# An antibody Fv against a RelE/ParE family toxin

The target was a bacterial toxin of the RelE/ParE family, from a type II toxin-antitoxin system. Its site combined the N-terminal segment and first strand with an adjoining helical surface, where hydrophobic side chains lay among charged ones. All structures and binding effects described here came from computation, not measurement.

Target sequence: MTYSVSIKQSAAKAIDKLPREDRLRIITAIDQLKINPIAGSVLKGEFSGLRRIRIGSYRVVYEVQEQKLVVLVVRIGHRREVYR

Starting heavy-chain and light-chain variable domains: VH: DVQLQESGPSLVKPSQTLSLTCSVTGDSIRQEELSWIRKFPGNRLEYMGFVNYNGFRFYNPSLKSRISITRDTSKNQYYLDLNSVTTEDTATYYCANTKFDYWGQGTLVTVSA VL: DIVLTQSPATLSVTPGNSVSLSCRASQSVVYWTHWYQQKSHESPRLLIKYAEPSYSGIPSRFSGSGSGTDFTLSINSVETEDFGMYFCQQSMSPPRTFGGGTKLEIK

The two are predicted to dock like this:
């Protein structure tokens, strides 16, 4: 099964602020989650139920909604900031 | 370098099954997604579906009960079957790897009694 | 399904002039919009992938812009080889859909 991607508005705004080359890498990586939604590492604690993938110094934090077949991207940001 | 070529009948009668083959030659990118796309008279394009490297398939819901996309990795071939065709299925059919922008040249299939 | 509405349907231009082609999505596709060219008797050719970056080997006179629901393909100084059909396509939400196309023709 192929998942669809949904992107929270705050994450979409974060994409707008990326340098163009980083934006392209992030978008491409998010596309791969449609095929393999469990590629990212499982997060714990305050971010329990979420996963993340790494793209250089950036992180994409997302939720897999299995019932809806949706990957919901909740945060995108630099590794030093994205978990705050 | 990768080449894609569609083959199959150019004329199909209503209610029959349209069956097309996409033959892929070239390098190992054949392990990527392969899509079927058709162009109707009047220049409207429709994304019919795809199969990816791990065998997962997606079909456009408008075609879901009629469409099947399969592959034979040993032959480097991909197949489109469209059941119960009508004259509204008359189109030029393309196979494509849209990730790397490889397209076959397209094959016109006419559905006519 | 996400509907992509392209305008104008036909655009007549004298070679050397610049044009802009519009694509509007029925809901946000963020940056997941692509532009294809299709000349008579040819297969589609990818010009712009993910709204903005030109694909490999595409002349610099082609550029893309936009995000969300509104996207533009710009052709600076149209050349005679540029006439043909132009389609936008979204890959944000299945099924992937194409716009209805813009025909670029000589004035």

Residues were numbered sequentially along each chain. At the start, light-chain CDR-L1 and CDR-L2 covered the helical surface, CDR-L3 reached the strand and target Lys34, and heavy-chain Phe50 and Phe56 touched the target's N-terminus.

## The light-chain loops around target Asp31 and Lys34

Light-chain W32F: a far worse binder, by prediction. Trp32 had rested against target Ile7, Ile27, Ile30 and Asp31 and donated a hydrogen bond to Asp31. With phenylalanine, no reliable pose emerged. The smaller ring lacks the indole NH, which may have mattered in this starting background, but there were no new contacts to examine.

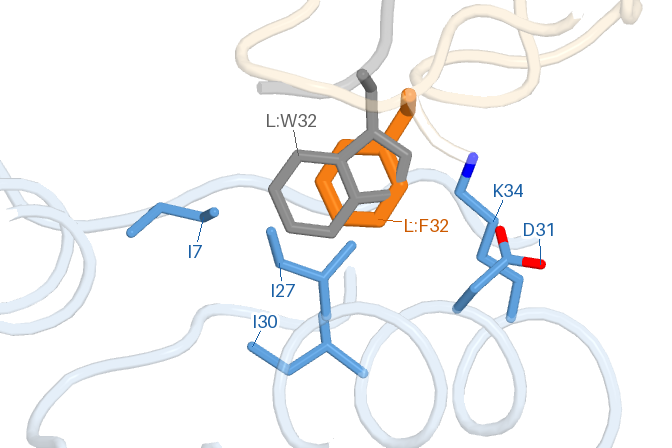
Light-chain W32F beside target Ile7, Ile27, Ile30, Asp31 and Lys34, with the old side chain gray, the new one orange and target residues blue. Dashes in these pictures mark polar contacts in a single prediction; the text follows the consensus of the predictions, so the two can differ.

Predicted engagement of the target by the light-chain S91Q variant waned. Both serine and glutamine hydrogen-bonded to target Lys34 through the binder's backbone, so the longer side chain added no contact. The pose shifted, suggesting that the extra bulk was awkward to accommodate. The starting design remained the best design so far.

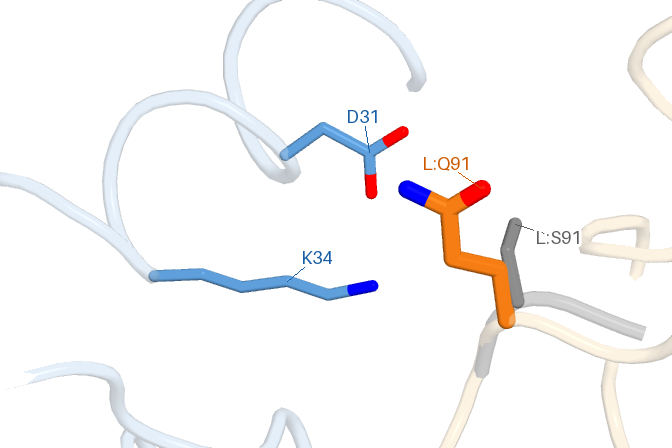
Light-chain S91Q with target Asp31 and Lys34.

In the light chain, the R96Y replacement increased predicted affinity for the target. Arg96 had made no consistent contact, and Tyr96 only grazed target Lys34. Elsewhere, light-chain Val30 gained contact with target Ile7, and the backbone of light-chain Met92 formed a hydrogen bond to Lys34. Removing a positive charge near that lysine plausibly let the loop settle closer. This variant became the best design so far.

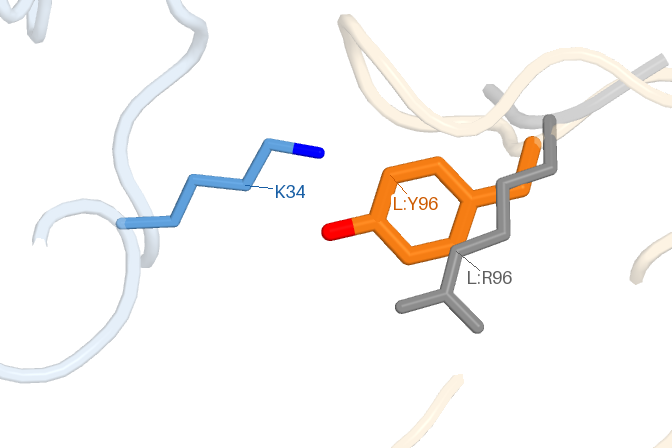
Light-chain R96Y with target Lys34.

## CDR-L1 and the helical surface

Heavy-chain N52Y with light-chain Y31Q/S93W: a far worse binder in the prediction. Previously, heavy-chain Asn52 had brushed target Ile35, and light-chain Ser93 had contacted target Ser4. Light-chain Tyr31 had lain against target Ile15, Arg23 and Ile27 while hydrogen-bonding to Asp16. The variant had no dependable pose. Losing that ring and adding bulk elsewhere were both possible causes, and their effects could not be separated.

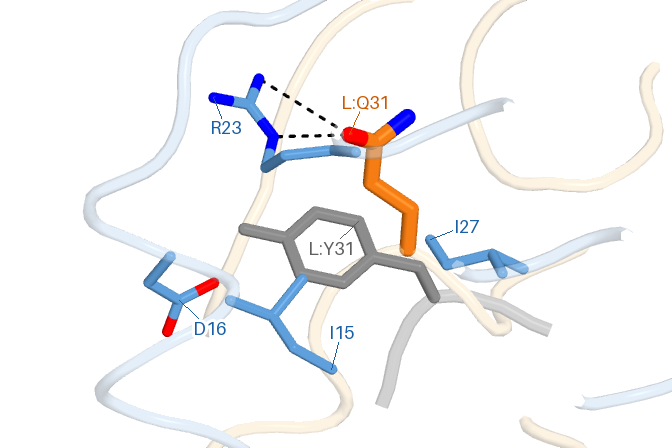
Light-chain Y31Q with target Ile15, Asp16, Arg23 and Ile27.

Modelled engagement by the light-chain Y31E variant fell sharply. Glutamate formed a salt bridge with target Arg23 and still touched Ile27, but the Ile15 contact and Asp16 hydrogen bond disappeared, and the binder adopted a different pose. A charge pair apparently could not substitute for the tyrosine's broad ring and hydroxyl. A carboxylate might also have been repelled by Asp16.

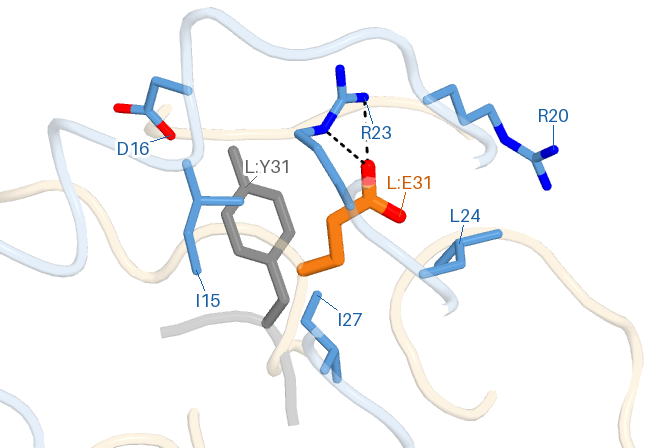
Light-chain Y31E with target Ile15, Asp16, Arg20, Arg23, Leu24 and Ile27.

The light-chain W32N replacement greatly decreased predicted affinity. Tryptophan's contacts with target Ile7, Ile27, Ile30 and Asp31 gave way to a complex that could not be placed with confidence. Asparagine can donate a hydrogen bond, but it is short and polar, and probably made a poor cover for this cluster of isoleucines.

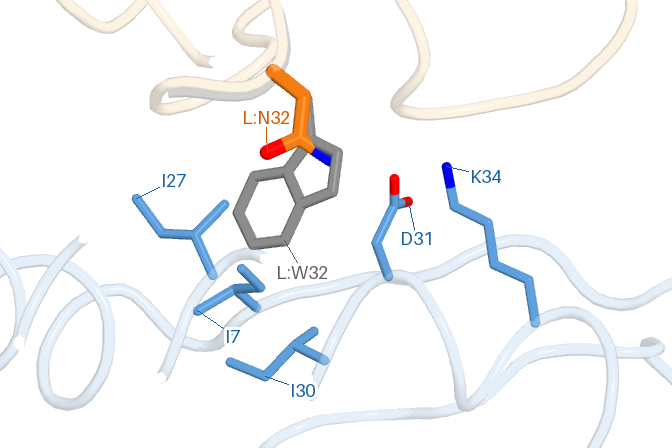
Light-chain W32N with target Ile7, Ile27, Ile30, Asp31 and Lys34.

Light-chain Y31L: a worse binder, as computed. In an altered pose, leucine contacted target Arg23, Leu24 and Ile27, without tyrosine's reach to Ile15 or its hydrogen bond to Asp16. Hydrophobic character alone seemed insufficient at this position. The best design so far still differed from the start only by light-chain R96Y.

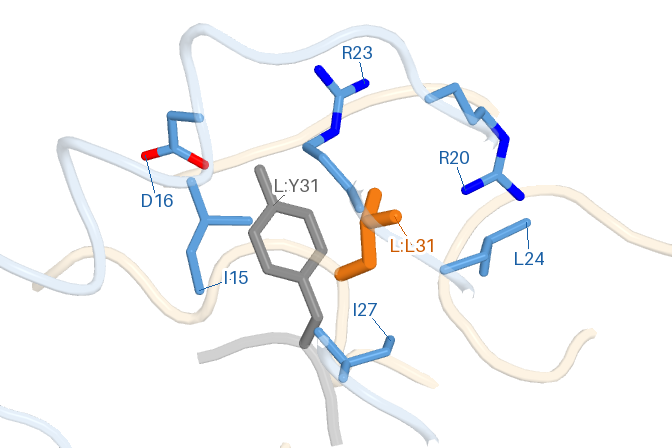
Light-chain Y31L with target Ile15, Asp16, Arg20, Arg23, Leu24 and Ile27.

## CDR-L3 and the target's first strand

Predicted engagement by the light-chain M92I variant intensified. Isoleucine kept methionine's contact with target Val5 and the hydrogen bond between their backbones, while giving up the Ile7 contact and the backbone bond to Lys34. Light-chain Glu52 gained contact with target Arg20. These contacts did not readily explain the gain, although a β-branched residue may have steadied the strand-like pairing with Val5. The replacement joined the best design so far.

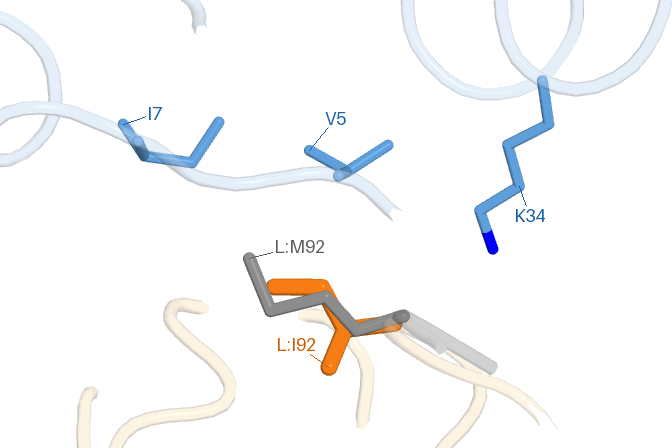
Light-chain M92I with target Val5, Ile7 and Lys34.

Together, heavy-chain N52D and light-chain W32F/P94N increased predicted affinity. Light-chain Pro94 had only skimmed target Thr2 and Ser4, whereas Asn94 bonded to the Thr2 backbone through its side chain and to Ser4 through its own backbone. Light-chain Phe32 covered the same target residues as tryptophan, without the Asp31 hydrogen bond. Heavy-chain Asp52 lost asparagine's slight touch on target Ile35 and had no persistent partner. In addition, light-chain Tyr50 reached target Thr28, and light-chain Tyr96 hydrogen-bonded to target Lys34.

The new polar contacts offered a plausible explanation, but no single replacement could be credited. W32F had fared very poorly alone in the starting design, so its effect appeared to depend on the surrounding sequence. All three replacements were carried forward.

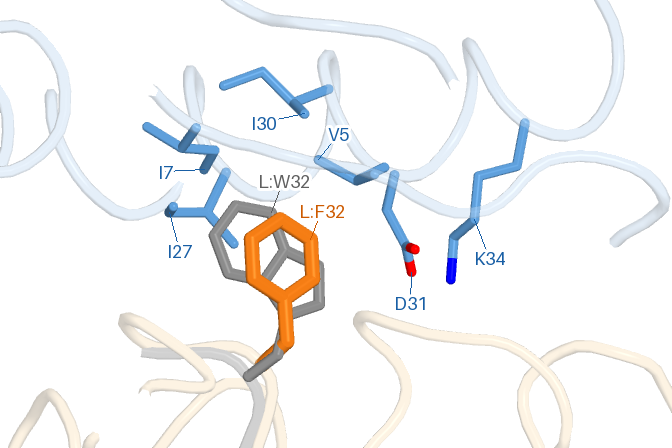
Light-chain W32F with target Val5, Ile7, Ile27, Ile30, Asp31 and Lys34.

Light-chain S93Q: essentially no change in predicted binding. Serine and glutamine each made only glancing contact with target Ser4, suggesting that the side chain contributed little to the interface. Serine stayed in the best design so far.

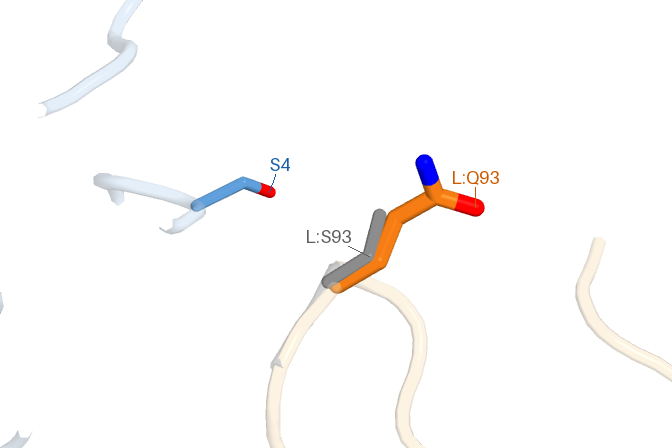
Light-chain S93Q with target Ser4.

## CDR-L2 and the heavy-chain edge

Computed engagement by the light-chain P53A variant strengthened. Alanine preserved proline's contact with target Leu24, and the backbone of neighboring light-chain Glu52 gained a hydrogen bond to target Arg20. Removing the proline ring may have freed the loop to make that bond. This variant became the best design so far.

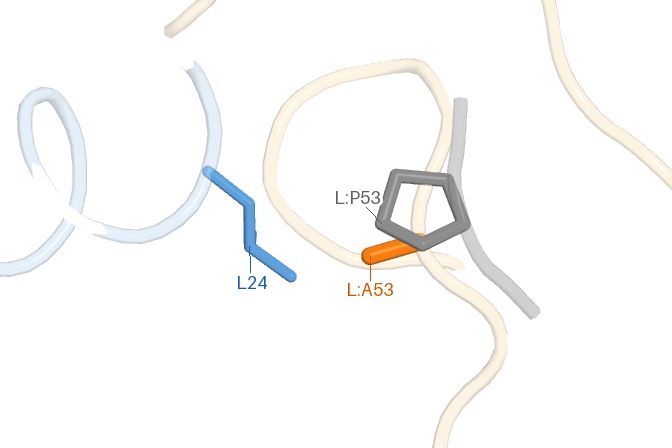
Light-chain P53A with target Leu24.

The heavy-chain D52F replacement did not appreciably alter predicted affinity. In the best design so far, Asp52 had been hydrogen-bonded to the backbone of target Met1; phenylalanine leaned on target Ile35 instead. Heavy-chain Phe56 gained contacts with target Thr2 and Ile35, and heavy-chain Arg57 paired backbone to backbone with Met1, while heavy-chain Glu33 lost Ile35. The rearrangement looked like an even trade, and Asp52 was retained.

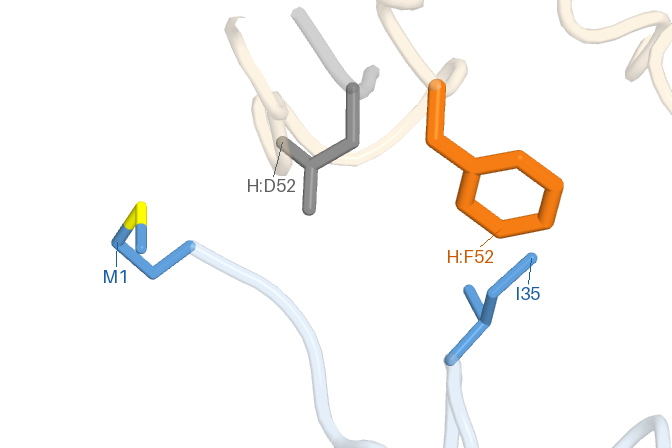
Heavy-chain D52F with target Met1 and Ile35.

Heavy-chain E33P: about the same binding, by prediction. Proline touched target Ile35 as glutamate had, suggesting that this contact needed no charge. Light-chain Tyr31 gained close contact with target Asp16, while heavy-chain Asp52 lost its bond to the target Met1 backbone. The replacement was not kept.

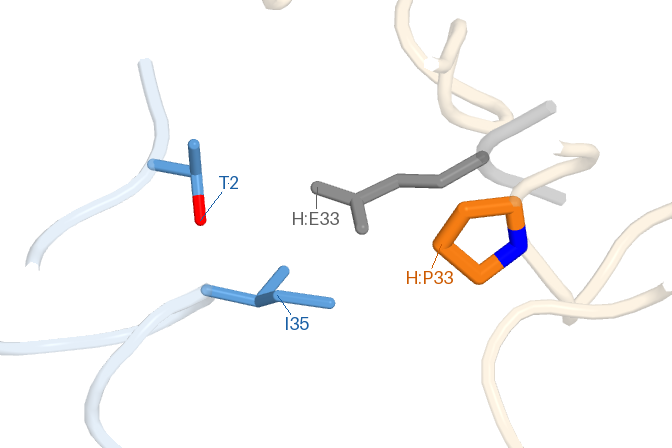
Heavy-chain E33P with target Thr2 and Ile35.

Predicted engagement by the variant combining heavy-chain Y53W with light-chain Y50V/N94A dropped steeply. Light-chain Tyr50 had spanned target Leu24, Ile27, Thr28 and Asp31, with a hydrogen bond to Asp31; valine reached only Leu24 and Ile27. Light-chain Ala94 lost asparagine's hydrogen bonds to target Thr2 and Ser4 and merely brushed Ser4. Heavy-chain Trp53 had no lasting contact, where tyrosine had grazed target Ile35. The heavy-chain Glu33 contact with Ile35 and the light-chain Tyr96 bond to target Lys34 also vanished. The light-chain losses seemed the likelier cause, though none was isolated.

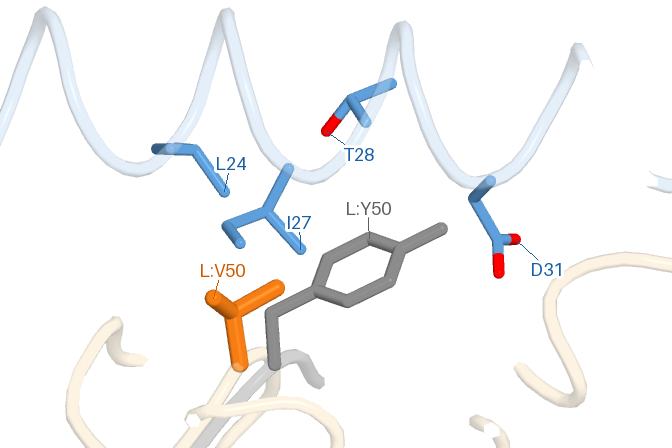
Light-chain Y50V with target Leu24, Ile27, Thr28 and Asp31.

In the light chain, E52Y left predicted affinity about where it was. Glu52 had formed a salt bridge with target Arg23, lain against Arg20 and bonded to it through the binder's backbone. Tyrosine rested against both arginines and hydrogen-bonded to the Arg20 backbone, while heavy-chain Glu33 lost contact with target Ile35. Aromatic rings often sit well against arginine, which may have offset the missing charge pair. Glutamate stayed.

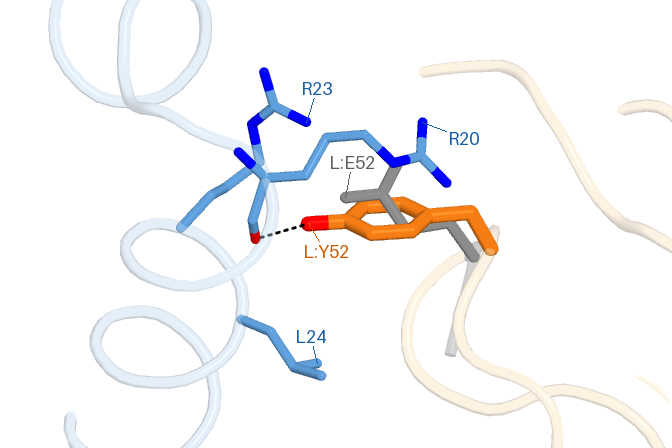
Light-chain E52Y with target Arg20, Arg23 and Leu24.

## Tyrosines across the interface

Light-chain Y31F: a worse binder in the model. Phenylalanine still contacted target Ile15, Arg23 and Ile27 and touched Asp16, but could not hydrogen-bond to it. Target Met1 also changed partners, leaving heavy-chain Asp52 and Phe56 for heavy-chain Thr98 and light-chain Asn94 and Tyr96. Since only the hydroxyl had been removed, this variant suggested that the Asp16 bond mattered in its own right, consistent with the earlier replacements here.

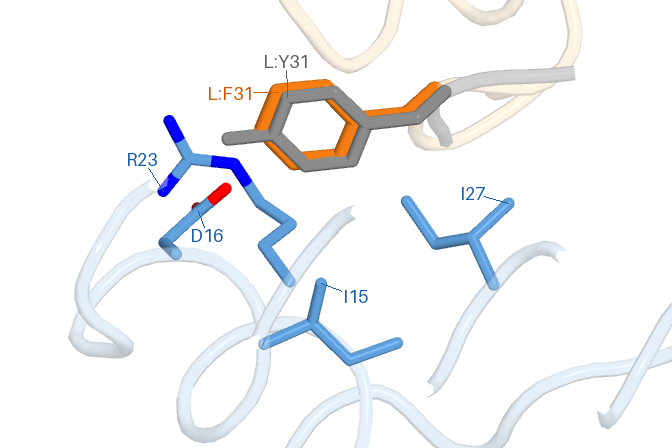
Light-chain Y31F with target Ile15, Asp16, Arg23 and Ile27.

Predicted engagement by the heavy-chain Y53L variant persisted largely unchanged. Tyrosine had scarcely reached target Ile35, and leucine made no regular contact, so there was apparently little to lose. The best design so far kept its tyrosine.

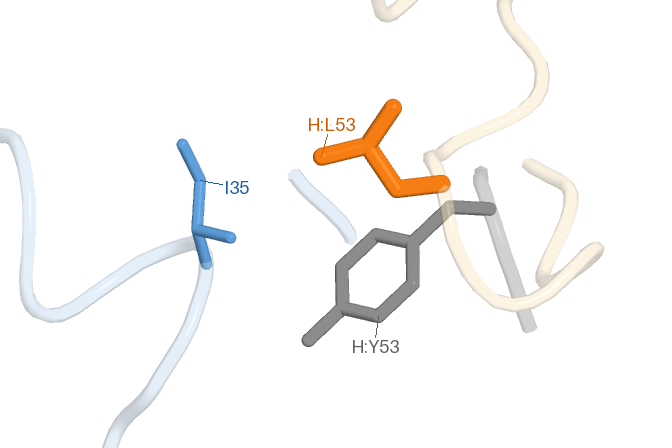
Heavy-chain Y53L with target Ile35.

The light-chain Y96V replacement made little difference to predicted affinity. Valine lost tyrosine's hydrogen bond to target Lys34 and found no stable partner, and heavy-chain Asp52 and Phe56 lost their contacts with target Met1. Those interactions seemed dispensable here. The earlier gain from R96Y may therefore have owed more to removing arginine than to adding tyrosine. Valine was not adopted.

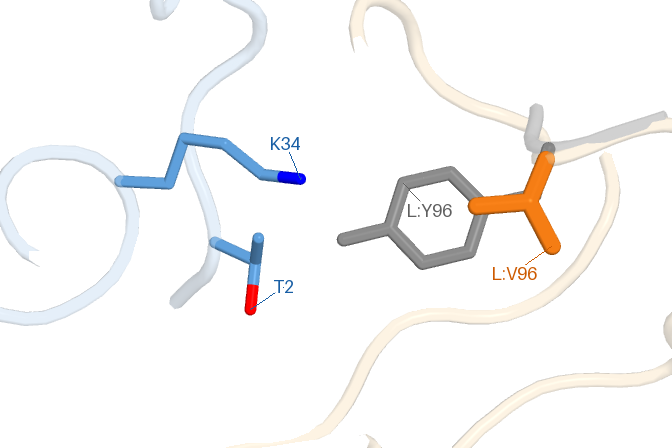
Light-chain Y96V with target Thr2 and Lys34.

## The final interface

The best design overall was the one reached with light-chain P53A. It carried heavy-chain N52D and light-chain W32F/P53A/M92I/P94N/R96Y, had a confidently modelled interface, and was predicted to bind far better than the start.

Final sequences: VH: DVQLQESGPSLVKPSQTLSLTCSVTGDSIRQEELSWIRKFPGNRLEYMGFVDYNGFRFYNPSLKSRISITRDTSKNQYYLDLNSVTTEDTATYYCANTKFDYWGQGTLVTVSA VL: DIVLTQSPATLSVTPGNSVSLSCRASQSVVYFTHWYQQKSHESPRLLIKYAEASYSGIPSRFSGSGSGTDFTLSINSVETEDFGMYFCQQSISNPYTFGGGTKLEIK

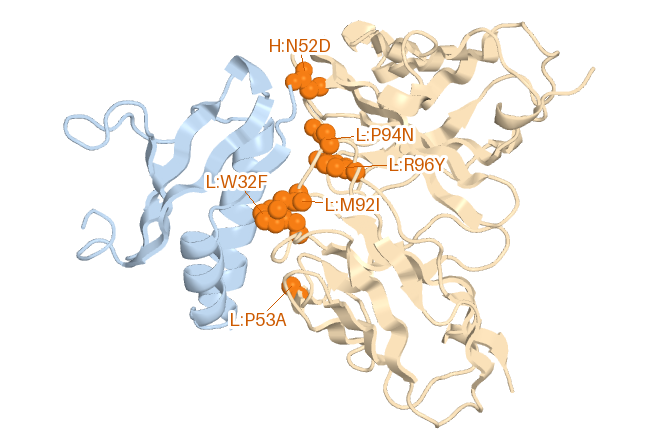
The whole final complex, with the target pale blue, the binder pale orange and side chains that differ from the start shown as orange spheres.

The predictions favored an interface carried mainly by light-chain aromatic residues over the target's hydrophobic patch. Light-chain position 31 called for tyrosine, with its ring against target Ile15, Arg23 and Ile27 and its hydroxyl bonded to Asp16. Position 32 suited an aromatic ring over target Ile7, Ile27 and Ile30, although phenylalanine served only alongside other replacements. Tyr50 covered target Leu24 and Ile27 and bonded to Asp31, but was never varied alone.

Around that core, the predictions favored light-chain isoleucine at 92 against target Val5, small residues at 53 and 91, and an uncharged side chain at 96 near target Lys34. Asparagine at 94 added hydrogen bonds to target Thr2 and Ser4, though its own effect was not isolated. Light-chain positions 52 and 93 and heavy-chain positions 33, 52 and 53 tolerated the single replacements tried. The choices to avoid, as predicted, were all in the light chain: glutamate, leucine or phenylalanine at 31, a small polar residue at 32, added bulk at 91, and arginine at 96.